# Shaping a minibinder's interface with the toxin CcdB

The target, toxin CcdB from Rhodobacterales: MARFSLHDLPGGGRVVNLQSDFLDWADTRVVAPLVPVEQGPPPAKHLNPMITLDDGQFVLIVQSMAAVRASALGPAVGDLSDHHDAITRAVDMVFQGF

The starting minibinder, 89 residues long: GTYFSDKYRLLVLPVAFMKGGNLIVRFFSDAYDADDDGDEPLAKFLPVTIIIDDEEKIKNFDVEKYEKEALEINKSFIDSIVDAVLASQ

Folding the sequences together gives this model.
């Protein structure tokens, strides 16, 4: 799976792979939840990108990361590579604060 | 602390330190299969960070209160991830 791949989880959750393709040999991935805008917290500026997909508007909760086995994610159903700058900035906010 | 549900147990480790007059508390969380005493977690979560800047709250710091608040922040995400991992087995 590639960086920024989108995955639907059993039970209705949705996550985005944040892990660099440099680490594609690893059997784990770092993911964050992509939550419908009406169900999530108010988006924090620069931390929680708003992402419009064909099936709705979502907020990426970058500060809620998890490391999981790649097999638990299943096949990608899309990708968010066109949001590269917004997602990368949000990841920097978690680890750098700017 | 350790928290239990019907699907998983969550081991939460608080780490606290002072910075610039604030108490910074990070809550690291690992989820394990409820039915498995093994060493391999189902998932590991980025710590929830809480910053306490009130002098009386720092003096009377109640780690269990803040740990439960941190858990609630991620509850639905933790449940979703655990469900995915258990389904993949």

The site centers on an exposed target strand running from Ser64 to Val68. The binder lays its fourth strand alongside it, forming backbone hydrogen bonds with target Met65 and Ala67. The binder's second helix covers a neighboring, mostly nonpolar surface that includes target Leu9, Pro10, Pro33 and Ala72.

All structures and outcomes here are a model's predictions, untested by experiment. Each variant is built on the current lead, the best design so far, and compared with it. Edits are always in the binder, and the starting design is the first lead.

## The pairing strand and its surroundings

The first variant changes alanine 43 to valine and isoleucine 52 to arginine. Ala43 only grazes target Ala67 and Val68, while Ile52 sits in a loop with no lasting target contact.

By the model, this variant is less likely to bind, and it is set aside. It has no reliable placement on the target, so contacts cannot show which edit is responsible.

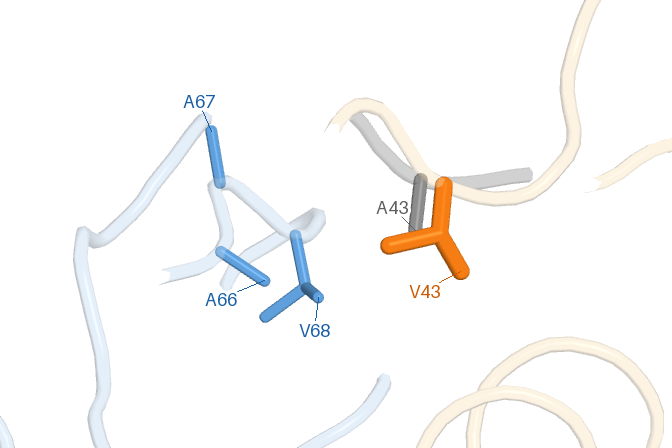
Alanine 43 to valine beside target Ala66, Ala67 and Val68, with the old side chain in gray, the new one in orange and target residues in blue. The close-ups each come from a single predicted structure, whose polar contacts are dashed; a bond that most other predictions lack is treated as absent in the text.

Next, alanine 43 to valine is paired with lysine 44 to serine. Lys44, next to the lightly engaged Ala43, shares a backbone hydrogen bond with target Ala67.

The predicted effect is negative, and the model settles on no clear arrangement. Serine can make the same backbone bond, so the cause is not obvious. The valine is common to both setbacks but is not tested alone.

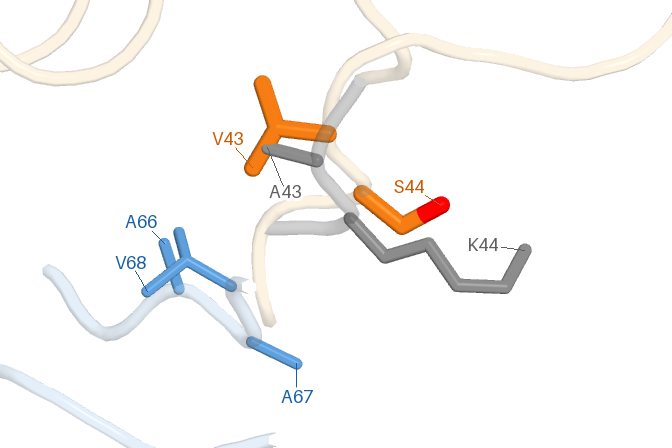
Lysine 44 to serine and alanine 43 to valine, with target Ala66, Ala67 and Val68.

Another variant combines lysine 44 to threonine with aspartate 83 to glutamate. Lys44 pairs with target Ala67, and Asp83, on the helix, just brushes target Pro10.

The modelled interface holds steady, and the starting design stays the current lead. Thr44 keeps the backbone bond, and the longer Glu83 reaches target Gly11. Position 44 probably tolerates the swap because its bond runs through the main chain.

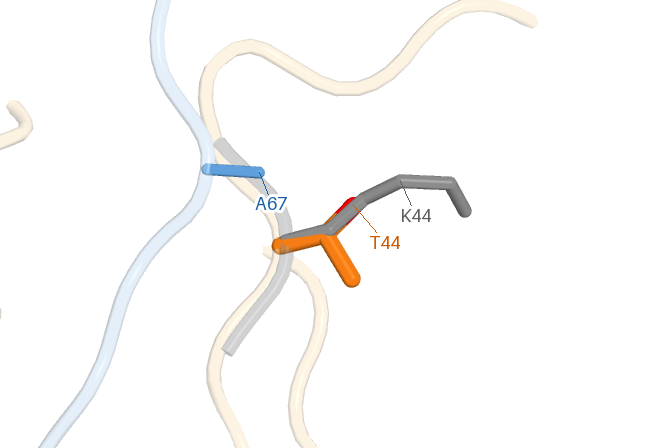
Lysine 44 to threonine, opposite target Ala67.

## The helix face

On the helix, phenylalanine 77 to tyrosine comes with aspartate 83 to leucine. Phe77 rests against target Pro33, Ser64, Met65 and Ala66, whereas Asp83 lies at the rim near target Pro10.

The model finds this variant much less likely to bind and cannot place it with confidence. Tyrosine's hydroxyl may be hard to bury in a mostly nonpolar site, although an exposed leucine could also contribute.

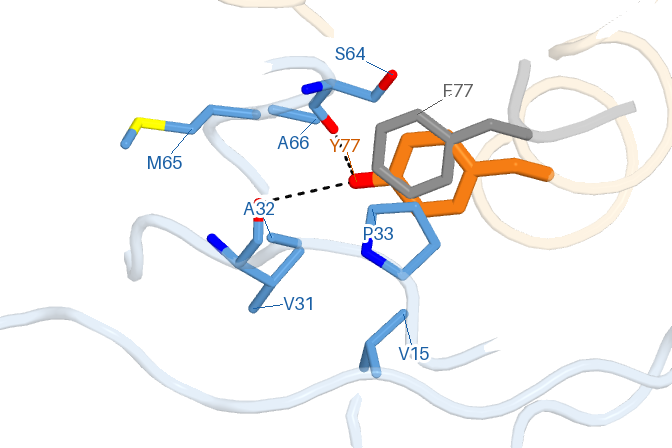
Phenylalanine 77 to tyrosine among target residues including Val15, Val31, Pro33 and Met65.

The following variant takes alanine 43 to phenylalanine and alanine 84 to tryptophan. Ala43 skims the target strand, and Ala84 sits against target Leu9.

Here the predicted effect is strongly negative, with no dependable complex. Both edits put a large ring where only a methyl group stood, so crowding is a reasonable guess.

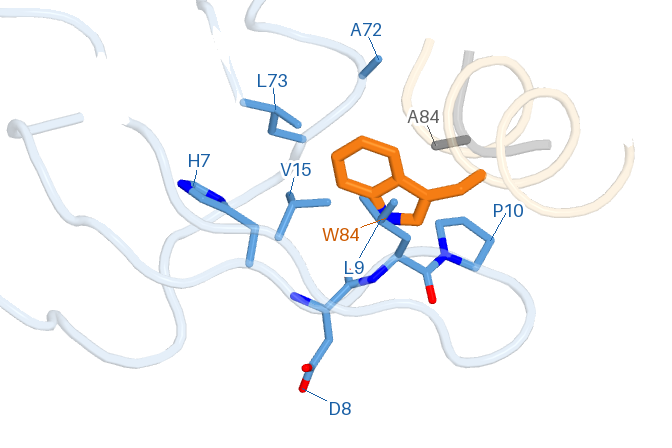
Alanine 84 to tryptophan, overlaid on the earlier design's pose near target Leu9, Pro10, Val15 and Ala72.

## Farther along the strand

Alanine 43 to valine now accompanies proline 47 to phenylalanine. Ala43 has its glancing contact with target Ala67 and Val68, and Pro47, in the same strand, touches nothing on the target consistently.

The modelled interface improves greatly, and this variant becomes the current lead, carrying both edits forward. Phe47 lies against target Gln63, Met65, Val94 and Phe95, and takes over the backbone bond to Met65 from binder Leu46. Val43 remains peripheral. Elsewhere, binder Lys19 reaches target Gln96 and Gly97, binder Ile24 meets target Phe98, and binder Phe45 and Leu46 loosen their packing on the target strand.

Proline lacks the amide hydrogen used in strand pairing. Phenylalanine supplies it and adds a ring suited to the nonpolar patch near the target's C terminus. That points to position 47 as the likelier source of the gain, though neither edit is isolated.

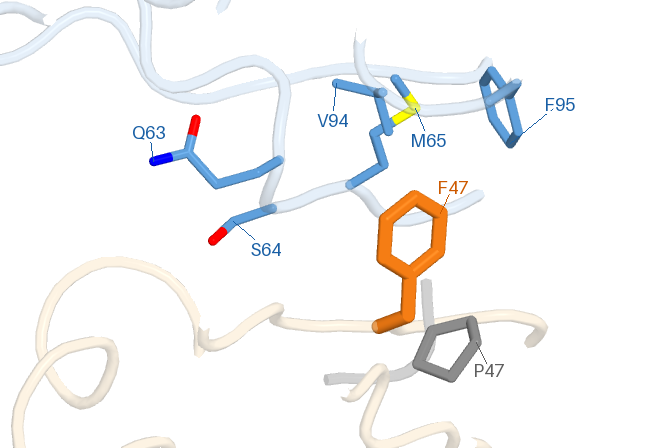
Proline 47 to phenylalanine, with target Gln63, Ser64, Met65, Val94 and Phe95.

From this lead, a variant changes phenylalanine 47 to proline and threonine 49 to asparagine. Phe47 bridges the target's strand and C-terminal patch, while Thr49 touches target Gln63 and hydrogen bonds to its backbone.

Binding becomes far less likely, by the model, and no trustworthy pose emerges. This fits a role for Phe47, but asparagine also favors strands less than threonine does, so both edits may weaken the pairing.

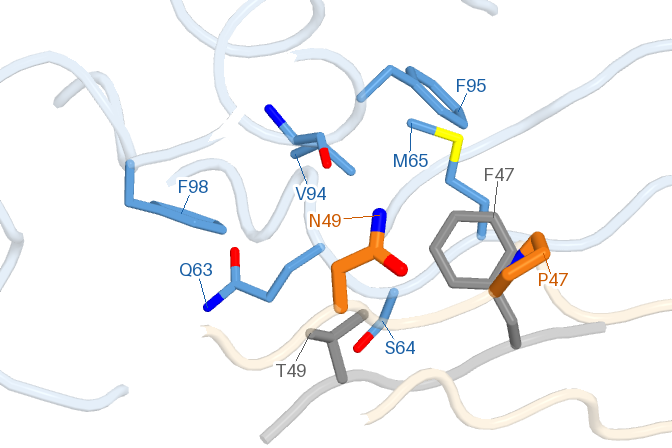
Phenylalanine 47 to proline and threonine 49 to asparagine, overlaid on the earlier pose near target Gln63, Met65, Val94 and Phe95.

## Where strand and helix meet the target

Phenylalanine 45 to glutamine is tried with isoleucine 81 to alanine. Phe45 lightly touches target Met65, Ala66 and Ala67, and Ile81 presses on target Ala66 and Val68.

The modelled interface deteriorates sharply. Gln45 stays marginal, Ala81 scarcely reaches target Leu9 and Val68, and some packing on target Val94, Gly97 and Phe98 disappears. Shortening the isoleucine probably leaves a gap, though losing the ring at 45 may matter too.

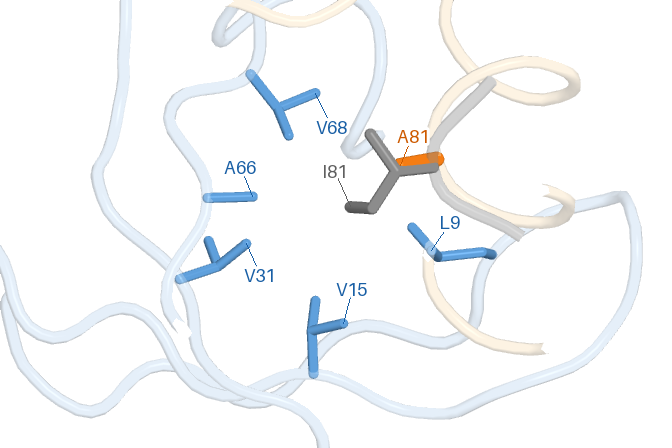
Isoleucine 81 to alanine, with target Leu9, Val15, Val31, Ala66 and Val68.

The next edits are phenylalanine 47 to alanine and phenylalanine 77 to leucine. Both rings touch target Met65, with Phe47 extending to target Val94 and Phe95, and Phe77 to target Val15 and Pro33.

A large negative effect is predicted, and the binder's position becomes uncertain. Both replacements are nonpolar, which suggests that size or shape matters at one or both sites.

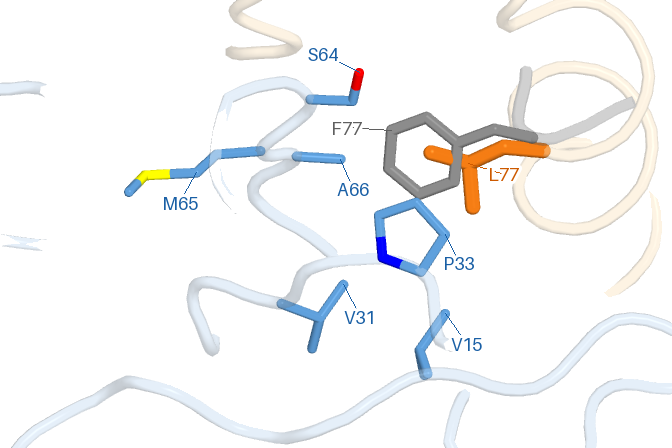
Phenylalanine 77 to leucine, with target Val15, Val31, Pro33 and Ser64 through Ala66.

Arginine 26 to glutamine is then combined with phenylalanine 77 to aspartate. Arg26, on the binder's third strand, touches target Val94 and hydrogen bonds to its backbone. Phe77 covers the patch around target Pro33.

By the model, this design is far less likely to bind, and it has no well-defined pose. Burying a carboxylate among nonpolar groups is probably costly, and the shorter glutamine may miss the arginine's bond.

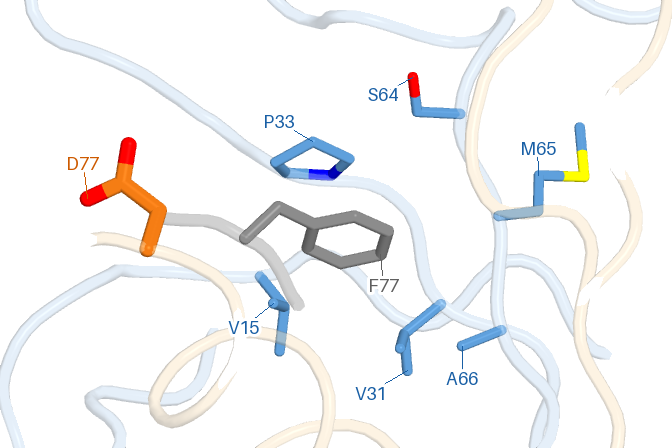
Phenylalanine 77 to aspartate, overlaid on the earlier pose near target Val15, Val31, Pro33 and Met65.

Another pair is phenylalanine 45 to aspartate and alanine 84 to isoleucine. Phe45 skims the target strand, and Ala84 now contacts target Leu9 and Pro10.

The modelled interface deteriorates. Ile84 adds target Ala72 to its contacts, while Asp45 only grazes target Met65. Binder Lys19 and Ile24 lose their hold on the target's tail, although binder Asn22, Arg26 and Thr49 gain contacts in that region. Aspartate's poor fit in strands, or the extra bulk at 84, may shift the binder. New contacts alone do not make a better design.

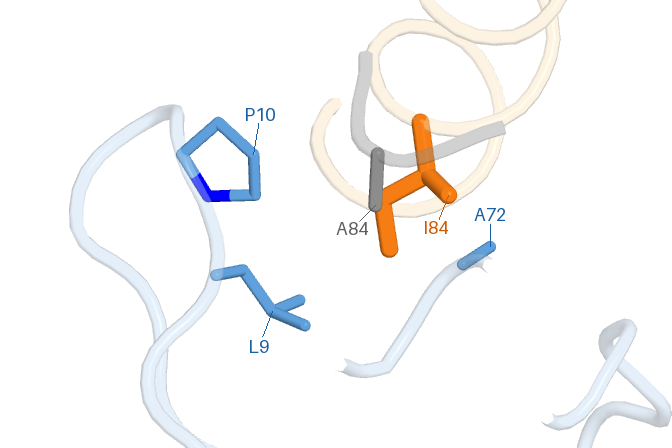
Alanine 84 to isoleucine, with target Leu9, Pro10 and Ala72.

Within the strand, phenylalanine 45 to methionine joins phenylalanine 47 to arginine. Phe45 makes only light contact, whereas Phe47 nestles against target Met65, Val94 and Phe95.

The predicted effect is heavily negative, leaving no reliable structure to inspect. Methionine keeps position 45 nonpolar, so the charge introduced at 47 is the more plausible cause.

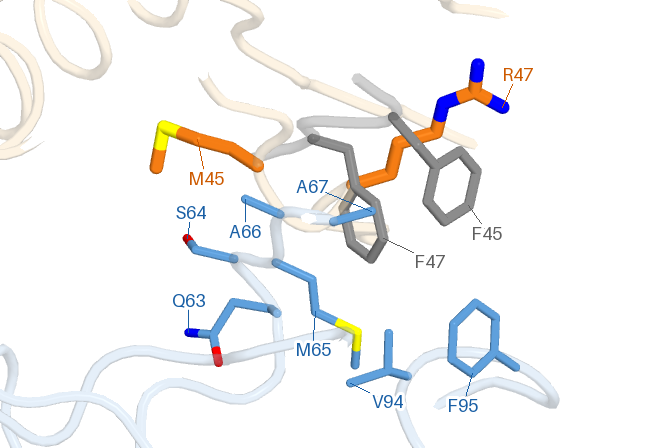
Phenylalanine 47 to arginine and phenylalanine 45 to methionine, overlaid on the earlier pose with target Gln63 through Ala67, Val94 and Phe95.

## The flanks of the site

One variant changes isoleucine 24 to serine and valine 43 to aspartate. Ile24 leans on target Phe98, and Val43 brushes target Ala66, Ala67 and Val68.

The model rates binding much less likely and gives no firm placement. Both edits make a nonpolar position polar, which could cost packing against the target or within the binder itself.

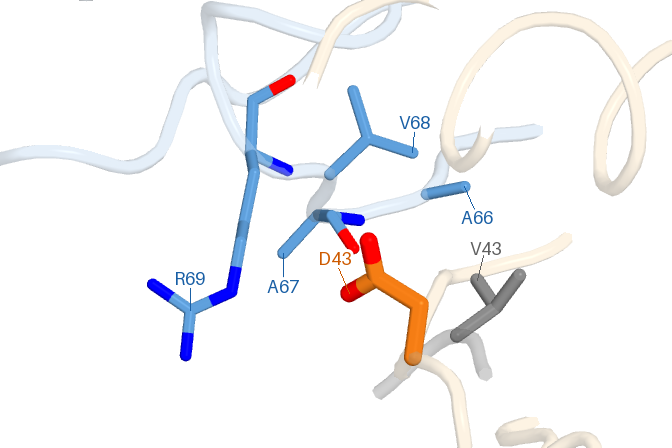
Valine 43 to aspartate, overlaid on the earlier pose beside target Ala66 through Arg69.

Toward the helix's end, isoleucine 81 to tryptophan comes with alanine 84 to arginine. Ile81 meets target Ala66 and Val68, and Ala84 meets target Leu9 and Pro10.

This pair has a strongly negative predicted effect, with no convincing complex. Such large side chains may hold the helix off the target, and the arginine also brings charge to a nonpolar surface.

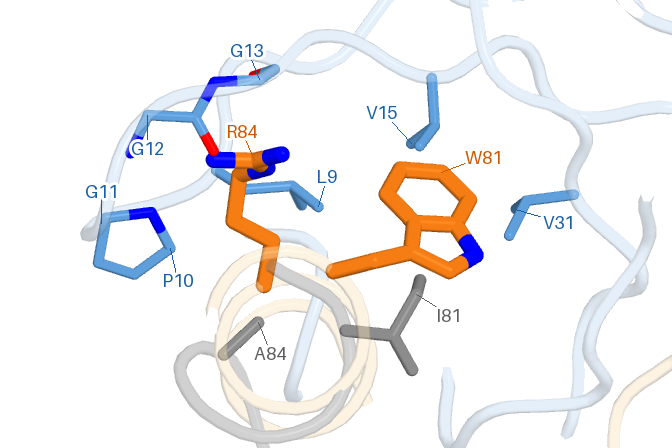
Isoleucine 81 to tryptophan and alanine 84 to arginine, with target Leu9 through Gly13, Val15 and Val31.

Lysine 44 to tyrosine is paired with serine 88 to asparagine. Lys44 makes its backbone bond with target Ala67, and Ser88 touches target Ala72.

The predicted effect is neutral, so the current lead stays. Tyr44 keeps that bond, lies against target Thr28 and Ala67 through Arg69, and hydrogen bonds to Arg69. Asn88 adds a hydrogen bond to target Ser71. Binder Glu40 regains a salt bridge with target Arg69, while binder Lys19 loses its bond to target Gln96. The added rim contacts may bring little because water competes for exposed polar groups.

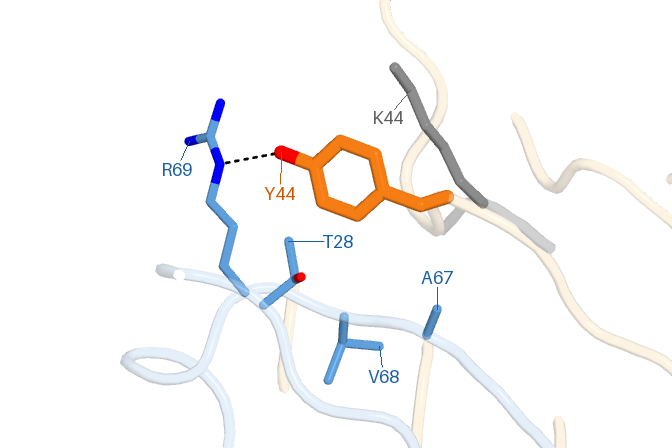
Lysine 44 to tyrosine, with target Thr28, Ala67, Val68 and Arg69.

## Behind the contact surface

A further variant changes alanine 16 to proline, in the second strand, and alanine 70 to glutamine, in the second helix. Neither alanine has a persistent target contact.

The modelled interface improves, and both edits pass into the current lead. Neither new residue engages the target, yet the pairing strand adjusts: binder Val43 settles on target Val68, binder Phe45 on target Ala66, and binder Leu46 recovers its backbone bond with target Met65. Some contacts from binder Lys19, Ile24 and Arg26 to the target's C-terminal region are lost. An indirect effect on the binder's shape is possible, but the contacts do not explain the gain.

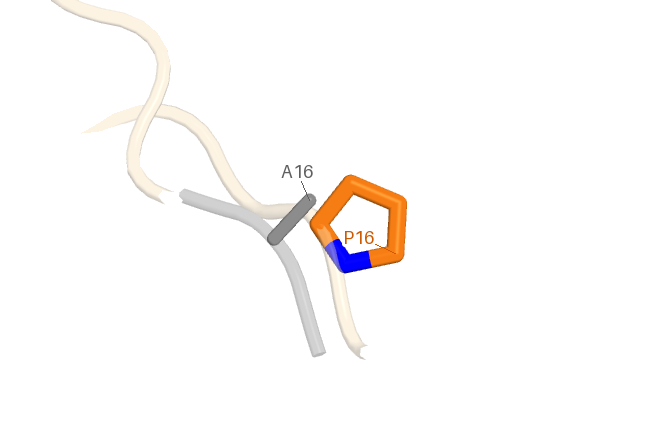
Alanine 16 to proline, with no target residue near enough to be drawn.

## The whole interface

The best design overall carries alanine 16 to proline, alanine 43 to valine, proline 47 to phenylalanine and alanine 70 to glutamine. By the model, it is far more likely to bind than the starting design, and its interface is predicted with confidence.

Its sequence is: GTYFSDKYRLLVLPVPFMKGGNLIVRFFSDAYDADDDGDEPLVKFLFVTIIIDDEEKIKNFDVEKYEKEQLEINKSFIDSIVDAVLASQ

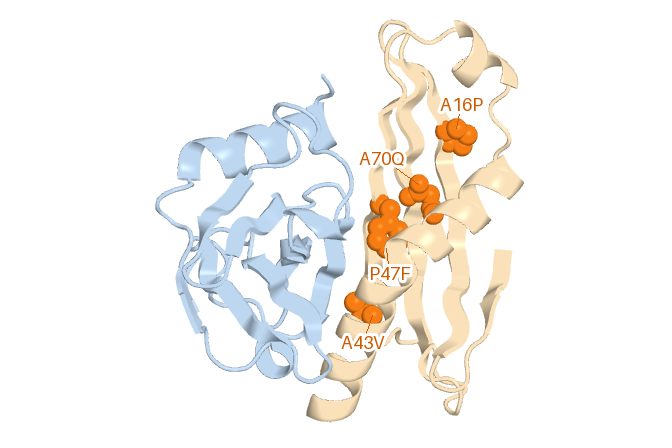
The final complex, with the target in pale blue, the binder in pale orange and side chains that differ from the start as orange spheres.

The predictions favor a binder strand that pairs along the target's exposed edge. In the final design, binder Lys44, Leu46 and Val48 make backbone bonds with target Ala67, Met65 and Gln63, respectively. Nonpolar side chains line this strand: binder Val43 and Phe45 cover target Val68 and Ala66, while binder Leu46 and Val48 cover target Phe95 and Val94. Phe47 of the binder now rests on target Ser64, so its value may lie as much in supporting the strand as in any one contact.

On the binder's helix, the predictions favor phenylalanine at 77, a medium-sized nonpolar residue such as isoleucine at 81, and a small one at 84. Beside them, binder Asn74 and Ser80 hydrogen bond to target Ser64 and Gly12. Binder positions 44 and 88 accept some variation without predicted gain, and Pro16 with Gln70 is favored away from the contact surface.

Because the edits come in pairs, the cautions are inferences. The predictions disfavor proline, alanine or arginine at binder position 47, polar or charged groups on the nonpolar contact face, a much smaller or larger residue at 81, and added bulk at 84.